# Side-chain replacements in a nanobody against a YdhG-like protein

The target is a YdhG-like domain-containing protein from Bacteroidota.

Target sequence: MTDKHKFTDPSTYLAHLEHPLKEVVEALRTILLKASPEIGEQIKWNSLSFYFTGEMPAFDAKTYQRDMVVFNVHKKEYILLVFPNGASITDTSGLLEGAYADGRRMIKFASIKEVDAHKADLQQIVKNWLKQVIKT

Starting nanobody: QVQLQESGGGLVQAGGSLRLSCAASGSTGSISLDGWYRQAPGKQRELVAHSLSDKNPYYADSVKGRFTISRDNAKNTVYLQMNSLKPEDTAVYYCNADKIPGGRIIIDYWGQGTQVTVSS

Predicted complex (target, then binder):
Amino acid sequence: MTDKHKFTDPSTYLAHLEHPLKEVVEALRTILLKASPEIGEQIKWNSLSFYFTGEMPAFDAKTYQRDMVVFNVHKKEYILLVFPNGASITDTSGLLEGAYADGRRMIKFASIKEVDAHKADLQQIVKNWLKQVIKT
Amino acid sequence: QVQLQESGGGLVQAGGSLRLSCAASGSTGSISLDGWYRQAPGKQRELVAHSLSDKNPYYADSVKGRFTISRDNAKNTVYLQMNSLKPEDTAVYYCNADKIPGGRIIIDYWGQGTQVTVSS
């Protein structure tokens, strides 16, 4: 499935998203935004993306320290969440996966059932990330 | 620049077992061998199993409890153990690898597929 349109606004992007798992995207978006008022959303990498809106020490933009997670919808069978600095996030649940040397970690969701089953773990991962990004 | 080669398909009686393998070669840095898909004649491709690691595998409801995905990262190989096979498992099985440079656009690689035929 290919996105035919380029949008710079998350609400417009979602309104035009043609994906069988659009309800999964919407559910995950709600979980992420409700985790803290310090989480903002944007279109980055032509994708729905979430970031820390608060104060941070200076950092190299190429380290993506402000970026929490990027949605990838390239396959119709699942939604992929990519955490650019996922290796640094405290995660006791094991929900974050992948062994990328650059520190990326990922979660795949193929259904609302999976989102519901892992909601609490995802919420904790986001809160742990927020604690870590503020400390640095 | 990544090639995926599936193997292990064939003809098997209902109730039997097969083990599929998918080996990646070429420029395999930054890839994740992460899933098995299948396509039966006249049907859309469906996800059978995926996992980025052994901890949280996903299985389609139709295969849960019968199929097991596993991996050998040192060999760039992913496996699908298929037990208690049923005629409705008849399909071409494909493996897939994603390349995710820097959290950006995923580049998909697909194998050519291996036929699995389960006779009743």
């Amino acid at each position: 499935m290919t996105d035919k349109h380029k949008f710079t606004d998350p609400s417009t992007y979602l309104a035009h998203l043609e994906h069988p798992l659009k309800e999964v995207v919407e559910a995950l978006r709600t979980i992420l935004l409700k985790a803290s008022p310090e989480i903002g959303e944007q279109i980055k990498w032509n994708s729905l993306s979430f970031y820390f809106t608060g104060e941070m020490p200076a950092f190299d933009a190429k380290t993506y320290q402000r970026d929490m997670v990027v949605f990838n919808v390239h396959k119709k069978e699942y939604i992929l969440l990519v955490f650019p600095n996922g290796a640094s996030i405290t995660d006791t649940s094991g929900l974050l996966e992948g062994a990328y040397a650059d520190g990326r970690r990922m979660i795949k969701f193929a259904s609302i059932k999976e989102v519901d089953a892992h909601k609490a773990d995802l919420q904790q991962i986001v809160k742990n990330w927020l604690k870590q990004v503020i400390k640095t | 620049q990544v090639q995926l080669q599936e193997s292990g398909g064939g003809l098997v009686q209902a109730g039997g077992s097969l083990r599929l393998s998918c080996a990646a070669s070429g420029s395999t840095g930054s890839i994740s061998l992460d899933g098995w898909y299948r396509q039966a004649p006249g049907k859309q491709r469906e996800l059978v199993a995926h996992s980025l690691s052994d901890k949280n595998p996903y299985y389609a409801d139709s295969v849960k409890g019968r199929f097991t995905i596993s991996r050998d990262n040192a060999k760039n190989t992913v496996y699908l153990q298929m037990n208690s096979l049923k005629p409705e498992d008849t399909a071409v099985y494909y493996c897939n690898a994603d390349k995710i440079p820097g959290g950006r656009i995923i580049i998909d690689y697909w194998g050519q597929g291996t036929q699995v035929t389960v006779s009743s």

Every structure here is computed, and every outcome is inferred from those models without experimental measurement.

## I100L

I100L, in CDR3, is predicted to weaken binding relative to the starting nanobody, which remains the template. Binder I100 rests against target R104 and M106, and its backbone hydrogen-bonds to that arginine. The leucine candidate cannot be placed reliably, so a preference for isoleucine's shape is only an inference.

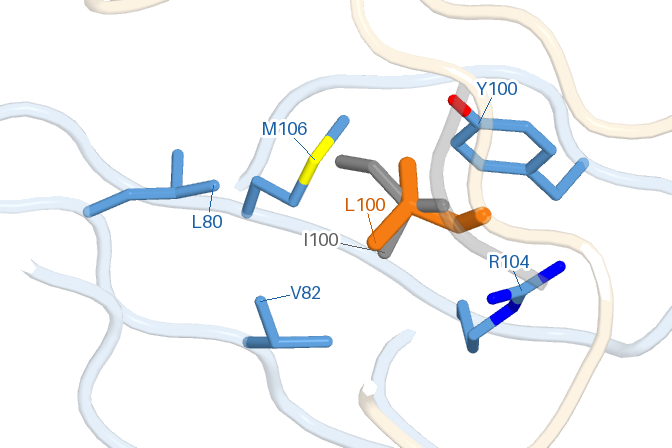
I100L beside target L80, V82, Y100, R104 and M106, with the old side chain gray, the new one orange and target residues blue. These views use one predicted model apiece and draw its polar contacts as dashes; a bond that most other predictions lack is treated as absent in the text.

## S53V

The predicted effect of S53V, in CDR2, is negative. The template's serine makes a backbone hydrogen bond to E97 in a target loop. Branched, nonpolar valine may suit this polar site poorly, but the candidate's pose is too uncertain to tell.

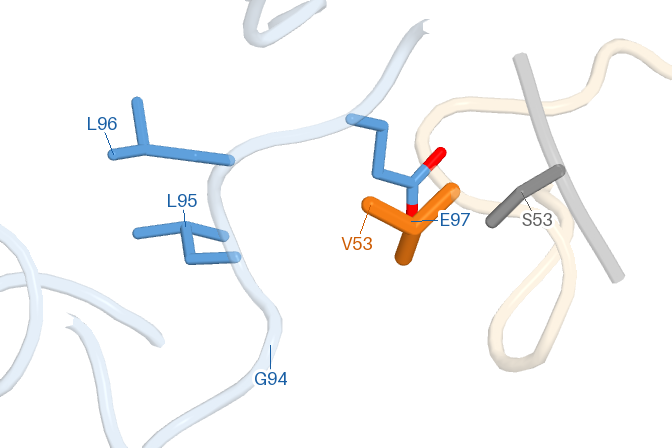
S53V laid onto the template's pose, near target G94, L95, L96 and E97.

## G103A

G103A, in CDR3, is predicted to be tolerated. Glycine only grazes target V82 and R104, whereas alanine's methyl group meets target W45. This small nonpolar contact brings no clear benefit, and the template stays.

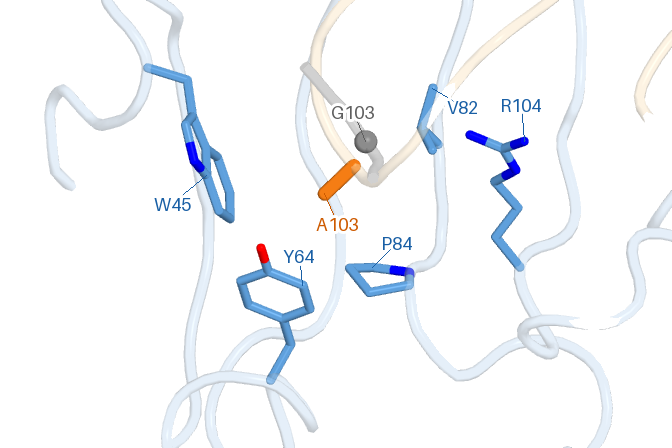
G103A among target W45, Y64, V82, P84 and R104.

## S53K

S53K is predicted to be damaging. Lysine could in principle pair with target E97, the serine's hydrogen-bond partner, but no dependable pose emerges. A complementary charge nearby is apparently not enough.

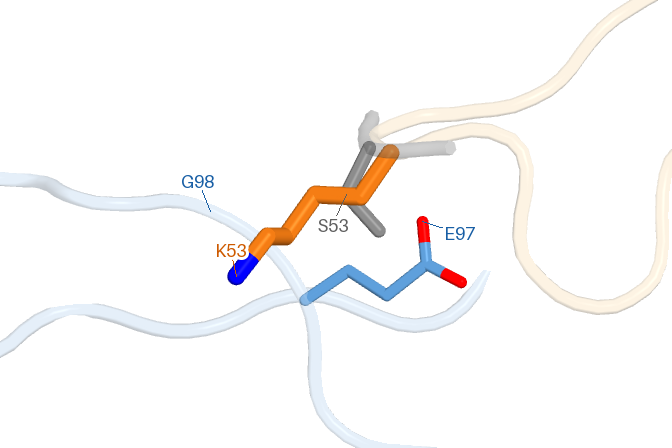
S53K beside target E97 and G98.

## S30K/S51T/D98K/P101T

Together, S30K/S51T/D98K/P101T are predicted to weaken binding. Binder S30, S51 and P101 have only marginal contacts, but D98 in CDR3 hydrogen-bonds to target H74 and Y78 and forms a salt bridge with K75. Reversing its charge beside a lysine is a plausible cause, although the combined replacements and an unresolved pose prevent firm attribution.

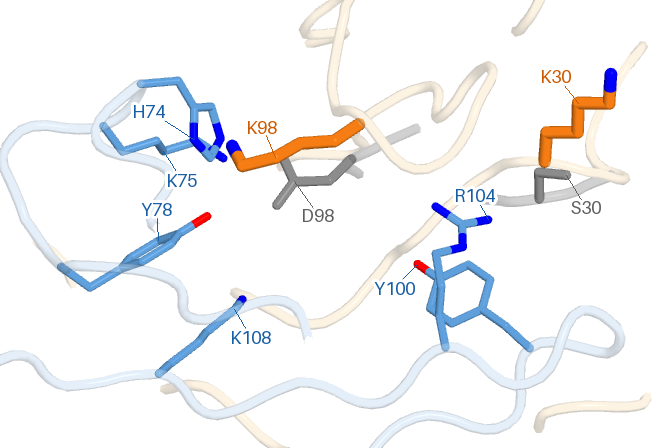
D98K and S30K laid onto the template's pose, with target H74, K75, Y78, Y100, R104 and K108.

## Y58V/I106T

Y58V/I106T has a negative predicted effect. In the template, Y58 of CDR2 lies against target A110, and I106 of CDR3 against target N72 and H74. Both replacements remove nonpolar surface and may loosen this packing, though the candidate's own contacts cannot be assigned.

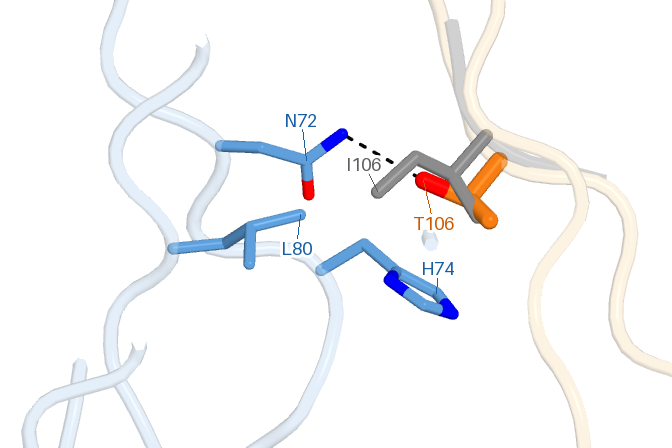
I106T near target N72, H74 and L80.

## S30G/D98E/G103L/I106L

S30G/D98E/G103L/I106L is predicted to strengthen binding and becomes the template. Binder E98, a methylene longer than aspartate, gives up the hydrogen bond to target H74, keeps the one to Y78, and forms salt bridges with both K75 and K108. Binder L103 settles against target W45, Y64 and P84, whose rings suit a hydrophobic side chain.

Binder L106 now contacts target H74 and K75 in place of N72 and H74, while G30 in CDR1 has no lasting contact. Elsewhere, binder Y37 gains a hydrogen bond to target K75, and binder I100 loses its packing against target R104. The longer acid and the covered hydrophobic patch are both plausible contributors, but neither is tested alone.

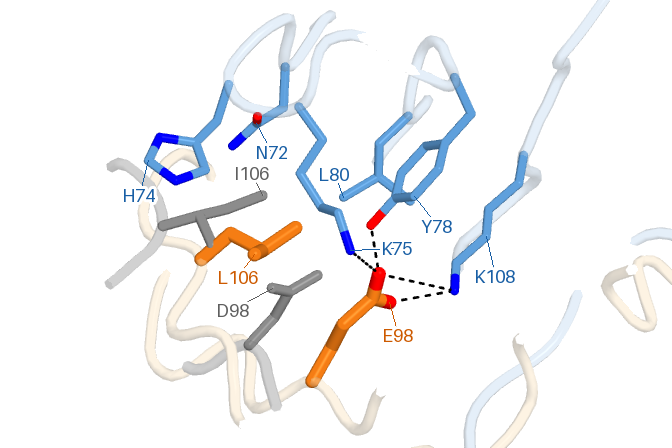
D98E and I106L with target N72, H74, K75, Y78, L80 and K108.

## S53G/N56L

The CDR2 pair S53G/N56L is predicted to be damaging and is dropped. Glycine loses the serine's backbone hydrogen bond to target E97, perhaps through added flexibility. Binder N56 only skims target H118 in this template, and leucine is similarly loose against E97 and H118. The backbone bond from binder R104 to target N72 also disappears.

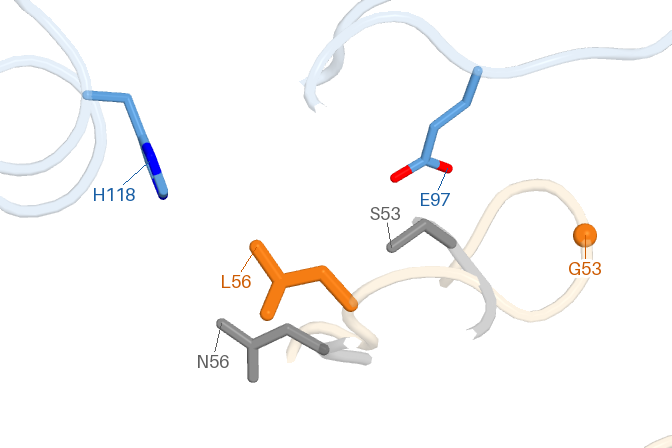
N56L and S53G near target E97 and H118, with the old binder laid onto the new pose.

## G102E/R104Q

G102E/R104Q, in CDR3, leaves predicted binding about the same and is not adopted. Binder position 102 loses its backbone hydrogen bond to target R104. Binder Q104 still leans on target W45 but lacks the old hydrogen bonds to W45 and N72. The contacts do not explain why these losses cost so little.

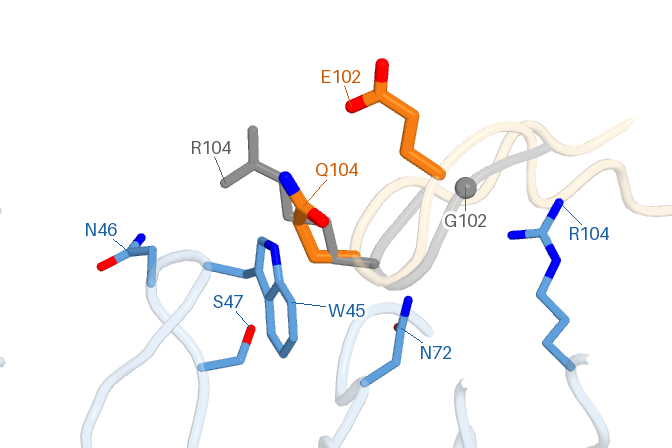
Binder R104Q and G102E with target W45, N46, S47, N72 and R104.

## G29A/R104T

The predicted effect of G29A/R104T is positive, and both replacements enter the template. Threonine gives up the arginine's hydrogen bond to the backbone of target W45, but fits against both W45 and V70 and keeps the backbone bond to N72. Binder N56 gains packing with target E97, as does binder L103 with target R104.

A compact side chain may suit this spot. Binder A29, in CDR1, makes no persistent contact, just like the glycine before it, yet an indirect contribution cannot be excluded.

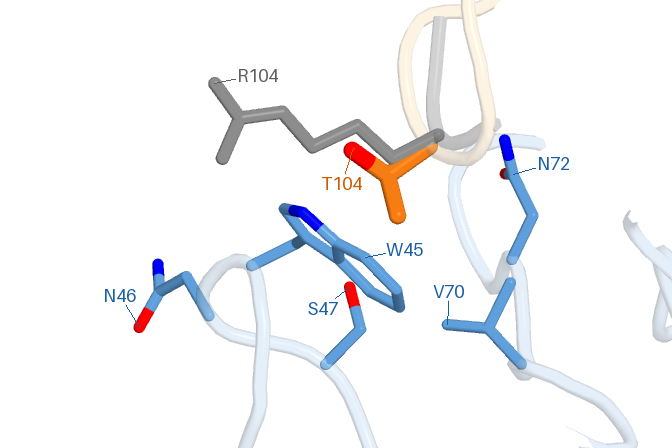
Binder R104T beside target W45, N46, S47, V70 and N72.

## N96H

N96H, at the base of CDR3, is predicted to be advantageous and is carried forward. Asparagine hydrogen-bonds to target K75, whereas histidine packs against that lysine, perhaps because its ring offers a broader surface.

The surroundings shift too. Binder H50 and I100 gain packing with target Y78 and L80, respectively, and binder D108 gains a hydrogen bond to target H74. Binder Y37 loses its hydrogen bond to target K75, binder R45 its salt bridge with target E77, and binder L52 its packing with target M106. The benefit belongs to this one replacement but may arise through the wider adjustment.

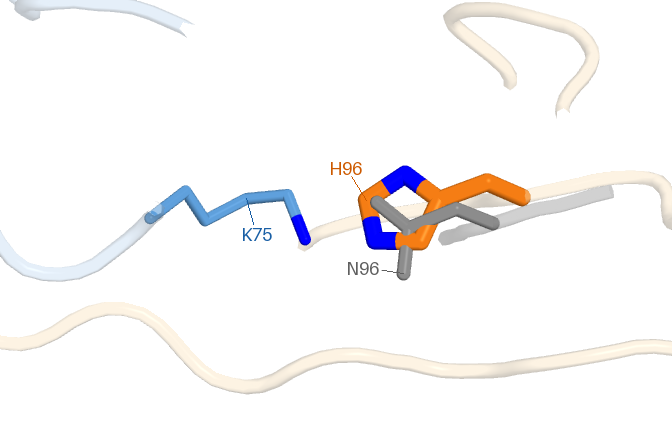
N96H beside target K75.

## Y58L

Y58L is predicted to weaken binding sharply. The tyrosine spans target A110 and the helix residue E114, while leucine reaches only A110. Binder H96 also loses its packing against target K75, suggesting that the tyrosine helps seat the nanobody as a whole.

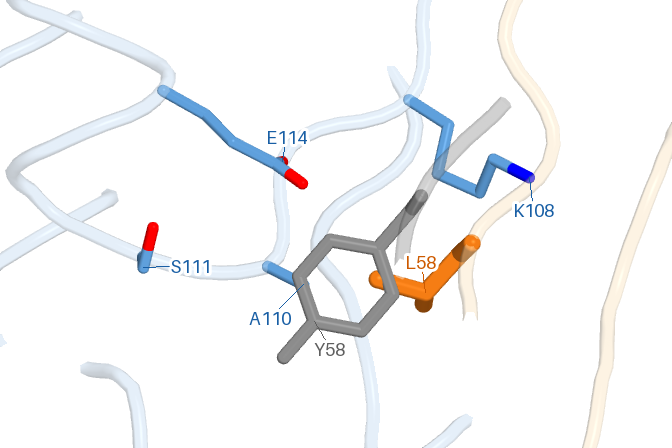
Y58L with target K108, A110, S111 and E114.

## K99R

The predicted effect of K99R, in CDR3, is neutral, and the template keeps lysine. Neither side chain engages the target consistently, and the charge is conserved. Binder L52 regains contact with target M106 without evident benefit.

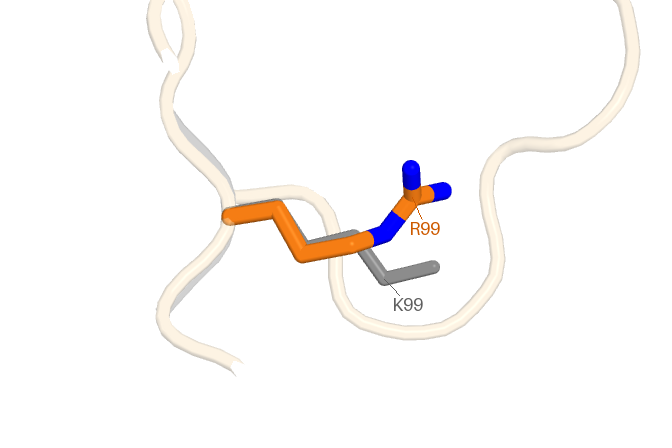
K99R, with no target residue close enough to be drawn.

## Y58L/I100L

Y58L/I100L is predicted to be severely damaging. Binder L58 touches target K108 and A110 but misses E114. Binder L100 makes backbone hydrogen bonds to target Y100 and R104, yet loses the isoleucine's packing with L80 and M106. Binder H96 and L103 also lose packing with target K75 and R104, respectively. Y58L alone carries a large predicted penalty, so the share due to I100L is unclear.

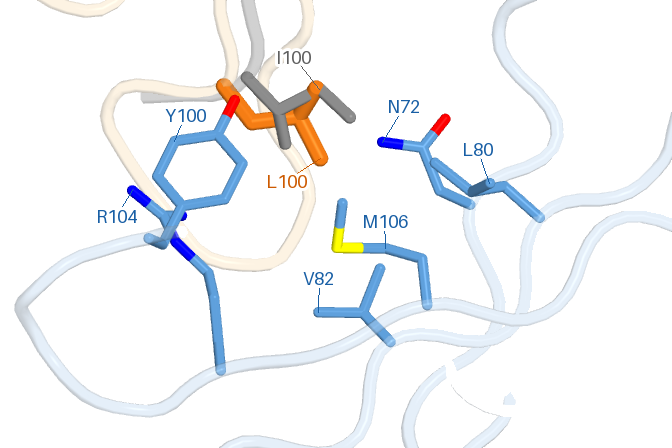
I100L among target N72, L80, V82, Y100, R104 and M106.

## K55R/Y58H/P101V/T104L

For K55R/Y58H/P101V/T104L, the predicted effect is strongly negative. The local contacts explain little. Binder H58 retains target A110 and E114 and adds a hydrogen bond to E114, while binder L104 meets target W45 and V70 and preserves the backbone bond to N72. Binder positions 55 and 101 stay peripheral. The packing of binder H96 against target K75 is again lost, but no single replacement can be blamed.

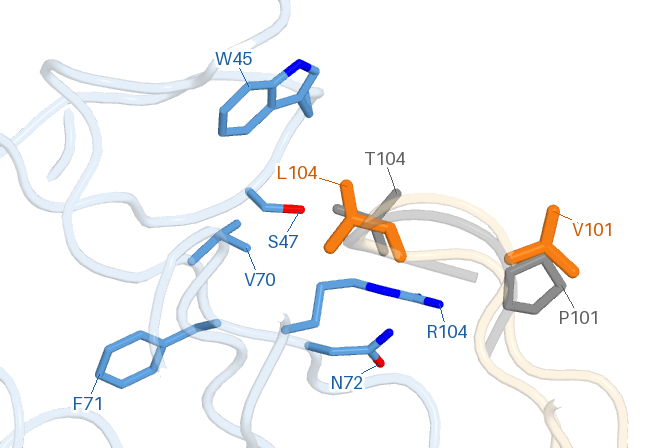
T104L and P101V with target W45, S47, V70, F71, N72 and R104.

## Y58K/I105L

Y58K/I105L is predicted to weaken binding and is set aside. Lysine lies against target E114 without forming a salt bridge and loses A110, while either residue at binder position 105 merely brushes target N72. Binder L52 recovers target M106, but binder H50 loses target Y78. Removal of the tyrosine is the likelier cause, though it is not isolated here.

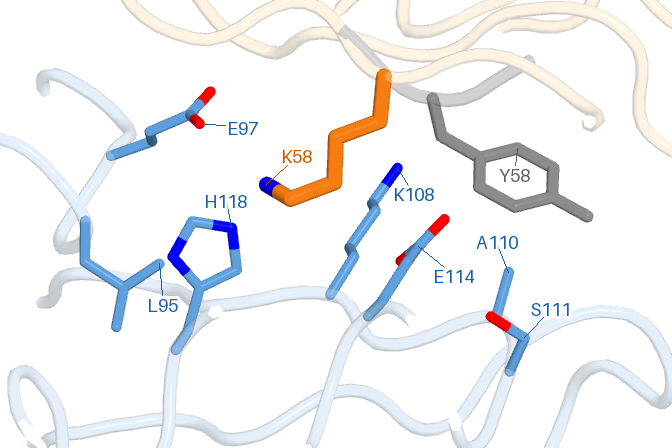
Y58K near target L95, E97, K108, A110, S111, E114 and H118.

## The design with G29A/S30G/N96H/D98E/G103L/R104T/I106L

The best design is the template reached with N96H. It is predicted to bind far better than the starting nanobody, with moderate confidence in the modelled interface.

Final sequence: QVQLQESGGGLVQAGGSLRLSCAASGSTAGISLDGWYRQAPGKQRELVAHSLSDKNPYYADSVKGRFTISRDNAKNTVYLQMNSLKPEDTAVYYCHAEKIPGLTILIDYWGQGTQVTVSS

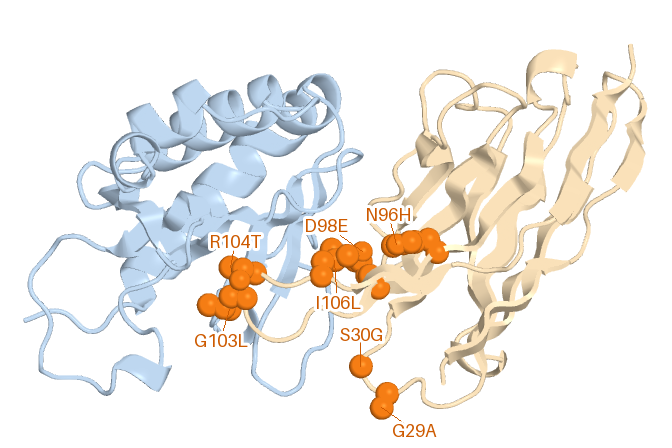
The final complex, with the target pale blue, the binder pale orange and side chains that differ from the start as orange spheres.

## What the predictions favor

Around target H74, K75, Y78 and K108, the predictions favor acidic binder residues (D34, E98 and D108), with H96 and L106 supplying packing. The target's nonpolar surfaces suit binder L103 against W45, Y64 and P84, and binder I100 against L80 and M106. Binder T104 sits nearby, its backbone bonded to target N72. Of the adopted replacements, only N96H is supported in isolation.

In CDR2, the models prefer a small polar serine at 53, facing target E97, and tyrosine at 58, spanning target A110 and E114. Every candidate that alters either fares worse, even with a complementary charge. The predictions also argue against leucine at binder position 100 and, less directly, against a positive charge at 98.